# Mutating a minibinder against peptidyl-tRNA hydrolase

The target is a eukaryotic peptidyl-tRNA hydrolase.

Target sequence: MLKIKVPIEEAQPEDPSEEESNDETPYKMVLAIRSDLKMQKGKAAAQCCHATLGAYKKAVKNDSKAVQRWSRGGQAKITVQVPNEEEMDNIALQAKAANLITYTVADAGRTQVAPGSRTVLAIGPGPVASIDKITKHLKLY

Starting binder: SDDDDDDDDFDALAEAFGLELEEVAAIFWRMLDQFMRRNGGNEDEETFERFWRSFEAALRRLAAERRRS

Computed backbone of the complex, before any changes:
């Protein structure tokens, strides 16, 4: 039985013609995972944990209002792939130039990756529109 | 460097407690998600340290249960 949740009218927040939503701007965090390192699922999840906490601590210290808005909006976290270190560095530079929080995990190298491997880049939390300009071309993880 | 750290190594925690890395990460995600929702961006370092201790306690409890089940 289909319960019509009229999601169409509620889903109209993707309409970019409404500019009054700047006060209600959606926030997200993106976790860019080095797919060329071929980390197994558990390792990738662990590195994302480090990245999330590192970015969160940095944001709490440096932009607590962004954290509050992100939390109210549901704390959206999006995982994407970066194919190599060069692409990760390019994205990090763009995020820094846009005044977005960034945090990069360097692994100790106990398992699966070489010591010092930069495994995950966290960007945000920050405005979806700002982060999308930098990350929307990346494949989901 | 200077401010990077190896202190949060989940590989080491998984080994110390005899748990799979995926399990350690899953517990952390759940607890961190709840922590961030409860606190909303006003945390100080003591609050983060309490979170970390709670996480380690949860791992210790799971490890003990695994040996009995």
């Amino acid at each position: 039985m289909l319960k019509i949740k009229v999601p169409i009218e509620e889903a109209q927040p993707e309409d970019p013609s409404e500019e009054e939503s700047n006060d209600e701007t959606p926030y997200k965090m993106v976790l860019a995972i080095r797919s060329d390192l071929k980390m197994q699922k558990g390792k990738a999840a662990a590195q994302c944990c480090h990245a999330t906490l590192g970015a969160y601590k940095k944001a709490v210290k440096n932009d607590s209002k962004a954290v509050q808005r992100w939390s109210r909006g549901g704390q959206a976290k999006i995982t994407v792939q970066v194919p190599n270190e060069e692409e990760m560095d390019n994205i990090a530079l763009q995020a820094k130039a846009a005044n977005l929080i960034t945090y990069t995990v360097a692994d100790a190298g106990r398992t699966q990756v070489a010591p010092g491997s930069r495994t995950v880049l966290a960007i945000g939390p920050g405005p979806v529109a700002s982060i999308d300009k930098i990350t929307k071309h990346l494949k989901l993880y | 460097s200077d401010d990077d750290d190896d202190d949060d190594d989940f590989d080491a925690l998984a080994e110390a407690f005899g748990l799979e890395l995926e399990e350690v990460a899953a517990i952390f995600w759940r607890m961190l998600d709840q922590f961030m929702r409860r606190n909303g961006g006003n945390e100080d370092e003591e609050t983060f340290e309490r979170f970390w201790r709670s996480f380690e306690a949860a791992l210790r409890r799971l490890a003990a249960e695994r040996r009995r089940s």

All structures and mutation effects described here are computed predictions, not measurements.

## Trial 1: Ala25Leu and Trp52Ile

The binder's Ala25, in its second helix, sits against the target's Ala45 and Ala46, while Trp52, in its third, makes no lasting contact. The variant is much less likely to bind than the starting design, by the model. The binder shifts position, with Leu25 retaining Ala45 but losing Ala46, and Ile52 off the target. Leucine may be too bulky here, though losing the tryptophan could also disturb the binder's fold.

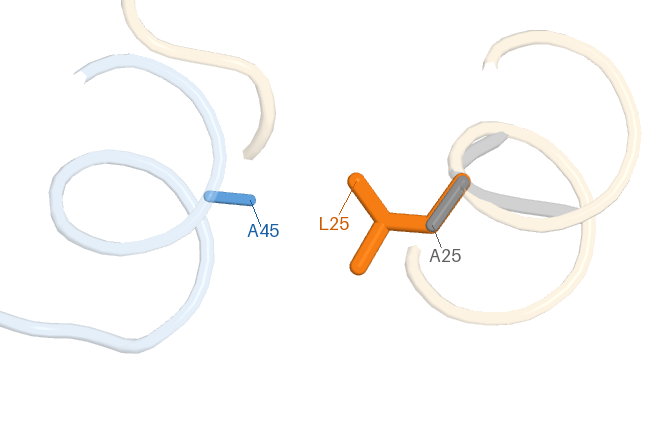
Ala25Leu near target Ala45, with the old binder overlaid on the new pose, the old side chain gray, the new one orange and target residues blue. These views use one predicted model apiece and draw its polar contacts as dashes; only those that persist from model to model count as bonds in the text.

## Trial 2: Ala25Pro and Asn42Leu

Binder Ala25 changes again, along with Asn42, a loop residue that grazes the target's Gln68. The calculation strongly disfavors the pair and cannot place the binder reliably. Proline lacks the backbone NH that a helix needs, so it may distort the stretch facing the target's Ala45 and Ala46. The loop mutation could also contribute.

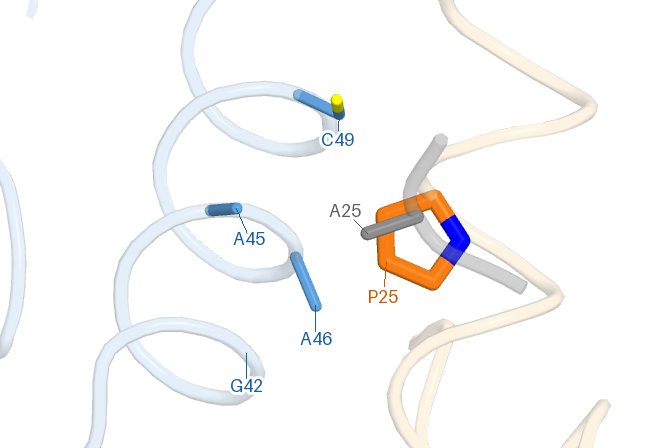
Ala25Pro with target Gly42, Ala45, Ala46 and Cys49.

## Trial 3: Asp11Met and Met36Pro

In the binder's first helix, Asp11 forms a salt bridge with target Lys43, hydrogen bonds to Thr111 and touches Arg110, despite the like charge of Asp107 nearby. Binder Met36, in the second helix, nestles among the target's Thr52, Tyr56, Trp70 and Gln75.

The result is a far poorer predicted binder, with no dependable placement. Either mutation could explain it: one removes a charge pairing, and the other puts a helix breaker in place of a well-packed side chain.

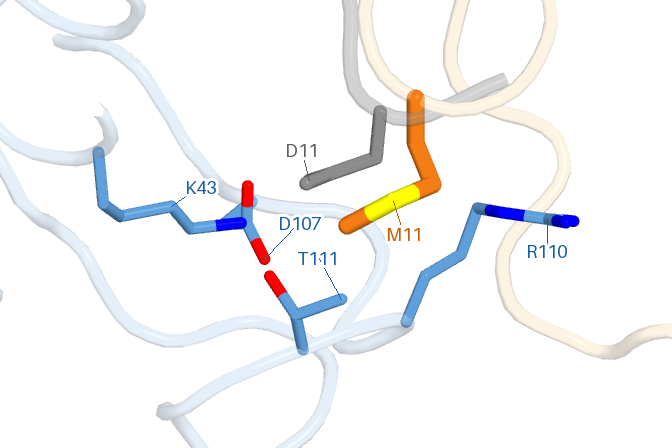
Asp11Met overlaid on the earlier pose, with target Lys43, Asp107, Arg110 and Thr111.

## Trial 4: Glu22Val and Asn42Pro

Binder Glu22, in the second helix, lies against target Gly42 and forms a salt bridge with Lys41; Asn42 is the loop residue near target Gln68. By the model, binding becomes much less likely.

Val22 only brushes the target's Gly42, and Pro42 its Val60. The salt bridge is gone, as are backbone hydrogen bonds to target His50, Gln75 and Tyr56. Such scattered losses suggest the whole binder sits less well, whether from the missing charge or a stiffer loop.

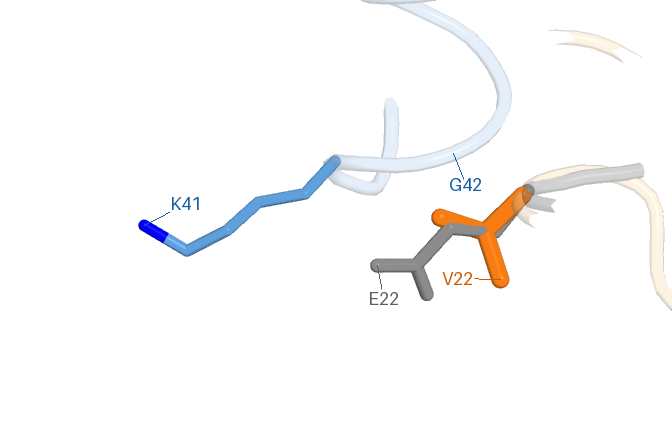
Glu22Val with target Lys41 and Gly42.

## Trial 5: Phe10Gln and Glu43Tyr

Phe10, in the binder's first helix, covers the target's Ala46, Cys49 and His50. Glu43, in a binder loop, leans on target Tyr56 and hydrogen bonds to it. This combination is heavily disfavored by the calculation, which finds no convincing arrangement for the complex. Polar glutamine probably suits the largely nonpolar patch poorly, and tyrosine may crowd the loop.

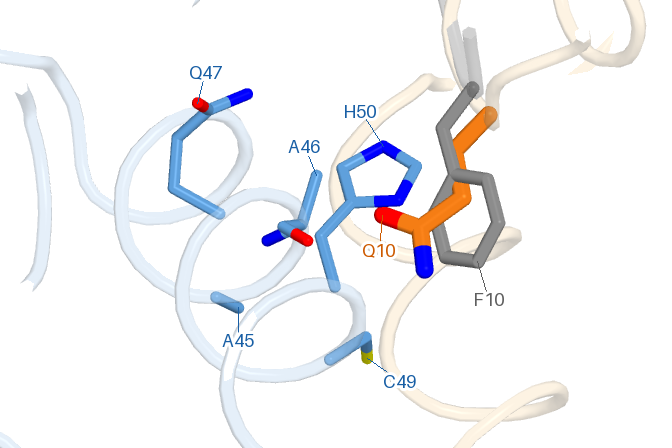
Phe10Gln overlaid on the earlier pose, with target Ala46, Cys49, His50 and their neighbors.

## Trial 6: Asp8Gly and Glu43Ala

Asp8, in the binder's acidic opening stretch, makes a backbone hydrogen bond with target His50, and Glu43 is the loop's contact with target Tyr56. The variant is a better predicted binder and becomes the running best, carrying both mutations forward.

Gly8 keeps the backbone bond, and Ala43 still touches Tyr56 without hydrogen bonding. Binder Phe35 now meets Tyr56 too, and binder Asp33 and Arg37 hydrogen bond to target Gln75. In exchange, the binder loses Trp29's contact with Leu31 and the backbone bonds of Met36 and Gly41. Trimming these acidic side chains may let it settle more comfortably, but neither mutation can be credited alone.

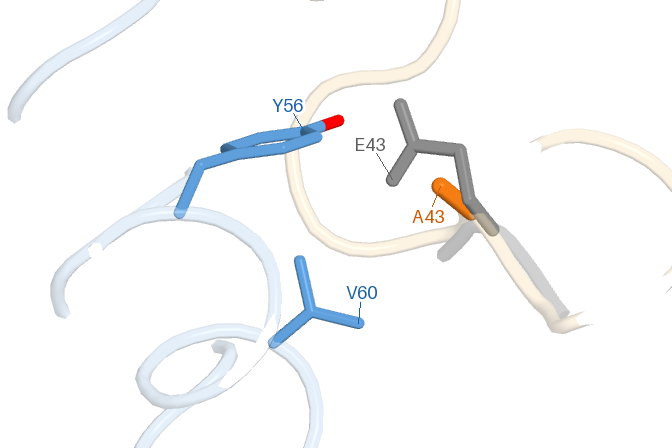
Glu43Ala with target Tyr56 and Val60.

## Trial 7: Asp11Pro and Arg37Asn

Binder Asp11 pairs with target Lys43 and Thr111, while Arg37, late in the second helix, has a backbone hydrogen bond with target Gln75. Compared with the new running best, the variant is far less likely to bind, by the model.

Asn37 preserves the backbone bond, but Pro11 loses its hold on the target, and binder Trp29 trades Thr52 for Leu31. Position 11 is the likelier culprit, since proline can replace neither aspartate's charge nor its hydrogen bonding.

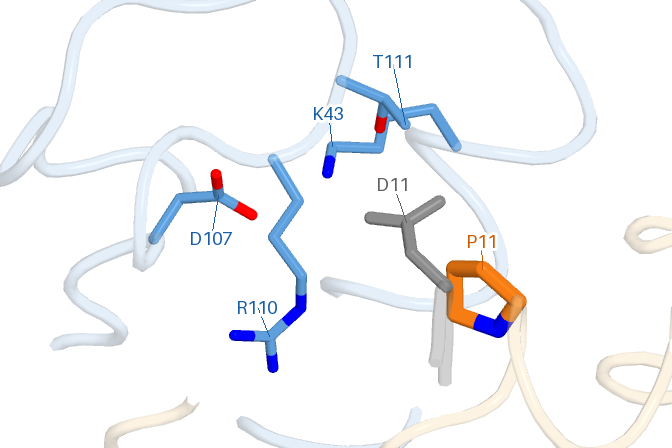
Asp11Pro with target Lys43, Asp107, Arg110 and Thr111.

## Trial 8: Asp5Leu and Glu15Arg

Asp5, near the binder's N-terminus, skims target Tyr103, and Glu15, in the first helix, forms a salt bridge with target Arg110. The calculation has no real preference, so the running best stays. Neither new residue keeps in touch with the target. That even a charge reversal passes suggests this salt bridge adds little, perhaps because it is exposed to water.

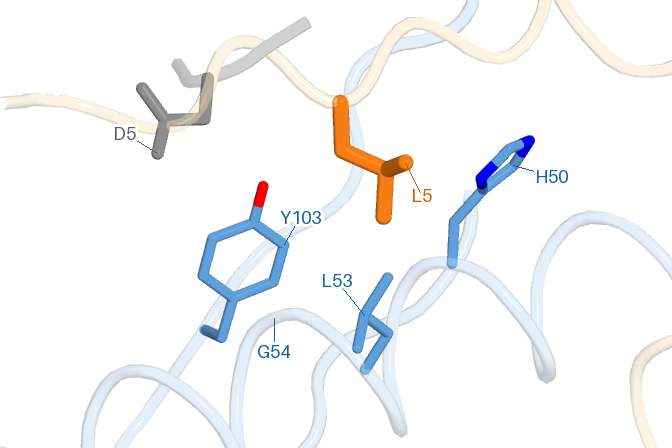
Asp5Leu with target His50, Leu53, Gly54 and Tyr103, the old binder overlaid on the new pose.

## Trial 9: Arg37Asp and Phe48Glu

Binder Arg37 has its backbone bond with target Gln75, and Phe48, in the third helix, rests on the target's Leu53, Tyr56 and Lys57. Predicted binding is about unchanged, and the pair is not kept.

Asp37 retains the bond. Glu48 gives up Leu53 and Tyr56 but forms a salt bridge with Lys57, while binder Phe28 also slips off Leu53. The new charge pairing may offset the lost nonpolar packing.

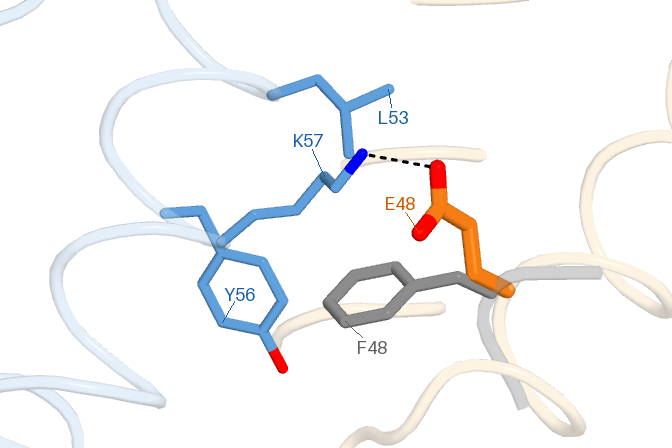
Phe48Glu with target Leu53, Tyr56 and Lys57.

## Trial 10: Phe28Leu and Phe35Trp

Both residues belong to the binder's second helix: Phe28 spans target Cys49 and Leu53, and Phe35 touches target Tyr56. These mutations make a poorer predicted binder.

Leu28 reaches only Cys49, while Trp35 stays on Tyr56. Binder Trp29 and Leu32 pick up contacts, but Phe10 loses Cys49 and Arg37 loses its bond to Gln75. Leucine may underfill the space, or the larger tryptophan may nudge the helix.

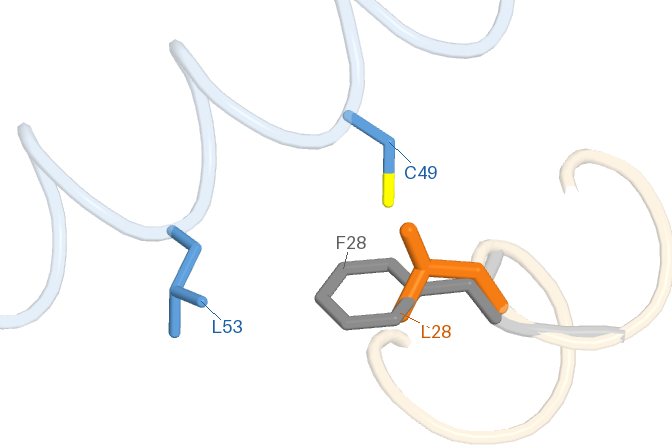
Phe28Leu with target Cys49 and Leu53.

## Trial 11: Phe10Met and Trp29Met

Binder Phe10 lies over the target's Ala46, Cys49 and His50, and Trp29, midway along the second helix, meets the target's Cys48, Cys49, Thr52 and Lys77. The calculation favors the change, and both methionines join the running best.

Met10 covers the same patch, and Met29 keeps all but Cys48. Binder Glu22 recovers its salt bridge with target Lys41, which had lapsed in the previous running best, while Gly8 loses its bond to His50. Methionine is nonpolar but flexible, so it may fit around Cys49 more easily than rigid rings do. The individual contributions remain unknown.

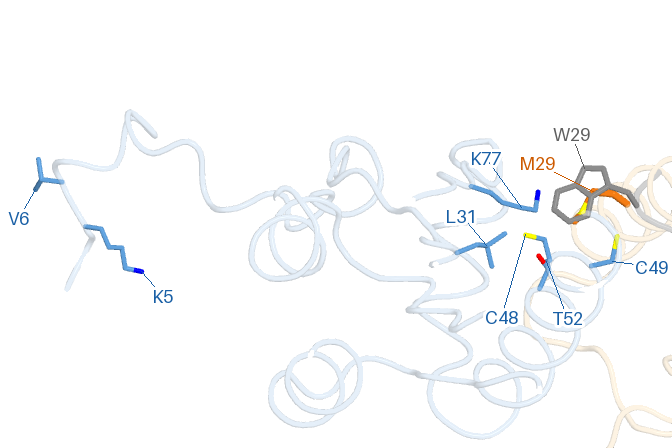
Trp29Met with target residues including Leu31, Cys48, Cys49, Thr52 and Lys77.

## Trial 12: Leu32Asp and Ala43Gly

Leu32, in the binder's second helix, contacts target Thr52 and Leu53, and the loop's Ala43 touches target Tyr56. The model makes this variant much less likely to bind and gives it no trustworthy position. Burying a charge against a nonpolar surface is probably costly, and glycine also removes the loop's methyl group beside Tyr56.

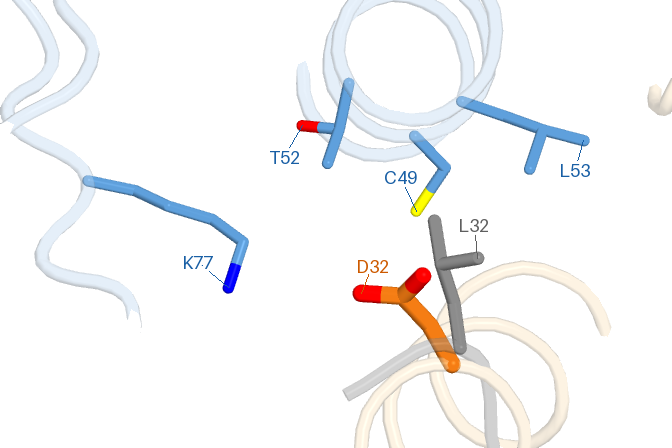
Leu32Asp with target Cys49, Thr52, Leu53 and Lys77.

## Trial 13: Glu15Ile and Arg37Tyr

Binder Glu15 no longer engages the target in the running best, and Arg37 still has its backbone bond with target Gln75. The variant is neither favored nor disfavored, and is set aside. Ile15 stays clear of the target and Tyr37 keeps the bond, suggesting that neither side chain matters much.

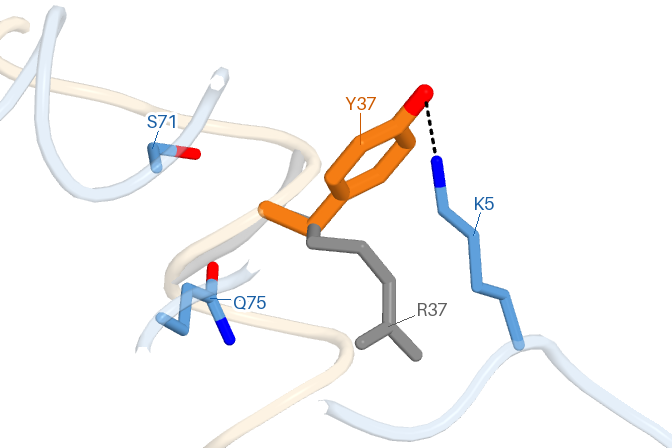
Arg37Tyr with target Lys5, Ser71 and Gln75.

## Trial 14: Asp5Glu and Asp33Ile

Binder Asp5 now makes no regular contact. Asp33, in the second helix, has a salt bridge with target Lys77 and a backbone hydrogen bond with Gln75. Binding is about as likely as before, by the model, so the running best stands.

Glu5 remains free, and Ile33 keeps only the backbone bond. Binder Met29 also loses Lys77, and Arg37 loses Gln75. The contacts do not explain why these losses cost so little.

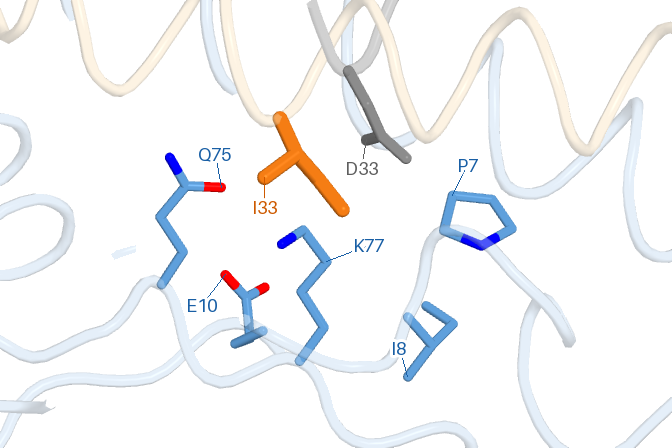
Asp33Ile with target residues including Gln75 and Lys77.

## Trial 15: Leu32Ile and Arg37Tyr

Binder Leu32 sits on target Thr52 and Leu53, and Arg37 bonds to target Gln75 through the backbone. The result is an equally good predicted binder, or nearly so, and is not adopted.

Tyr37 again preserves the bond. Ile32 only grazes Leu53, and binder Met29 loses Thr52. Set beside the aspartate variant, this suggests that staying nonpolar matters more at position 32 than exact shape.

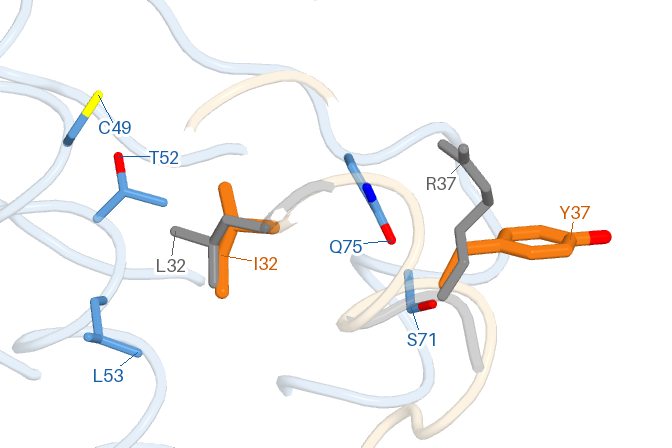
Arg37Tyr and Leu32Ile with target Cys49, Thr52, Leu53, Ser71 and Gln75.

## Trial 16: Met10Val and Met36Tyr

Binder Met10 covers target Ala46, Cys49 and His50. Met36 fits among the target's Thr52, Tyr56, Trp70 and Gln75, with a backbone hydrogen bond to Ser71. The calculation disfavors the pair.

Val10 gains a backbone bond to His50 but misses Cys49, and Tyr36 keeps its packing partners but loses Ser71. The binder's Asp11, Glu22 and Ala25 each shed a contact too. Valine may be too short, or tyrosine bulky enough to displace the helix.

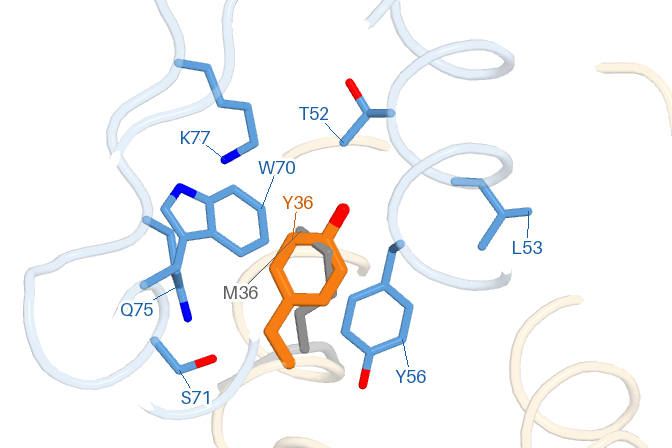
Met36Tyr with target residues including Thr52, Tyr56, Trp70, Ser71 and Gln75.

## The final design

The best design overall comes from trial 11 and carries Asp8Gly, Phe10Met, Trp29Met and Glu43Ala. It is a far better predicted binder than the start, with a confidently modelled interface.

Final binder: SDDDDDDGDMDALAEAFGLELEEVAAIFMRMLDQFMRRNGGNADEETFERFWRSFEAALRRLAAERRRS

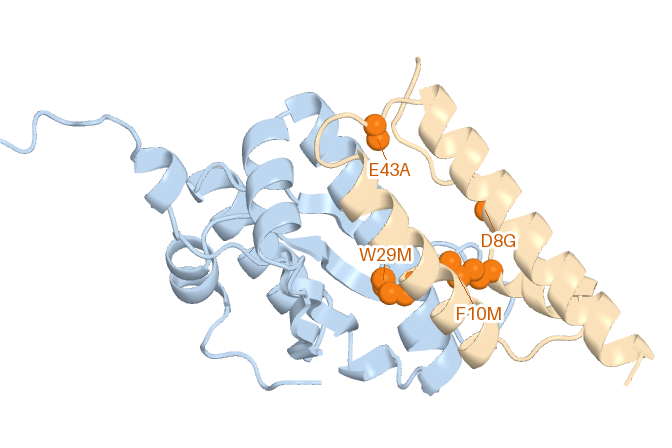
The final complex, with the target pale blue, the binder pale orange and side chains that differ from the start as orange spheres.

## What this target wants

The predictions favor nonpolar coverage of the target helix running through Ala45, Ala46, Cys49, Thr52, Leu53 and Tyr56. The binder's second helix supplies most of it, through Leu21, Ala25, Phe28, Met29, Leu32, Phe35 and Met36, helped by Met10, Ala43 and Phe48. Because mutations came in pairs, preferences at single positions are inferences.

On the binder, the favored pattern is a small residue at 25, alanine at 43, flexible methionines at 10, 29 and 36, phenylalanine at 28 and leucine or isoleucine at 32. Acidic residues at 11 and 22, facing target Lys43 and Lys41, look worth keeping, as does Asn42. Binder positions 5, 15, 33 and 37 appear tolerant, and 48 accepts a glutamate that pairs with target Lys57.

The predictions argue against proline in the contacting helices, polar or charged residues at 10 and 32, and extra bulk at 25, 36 or 43.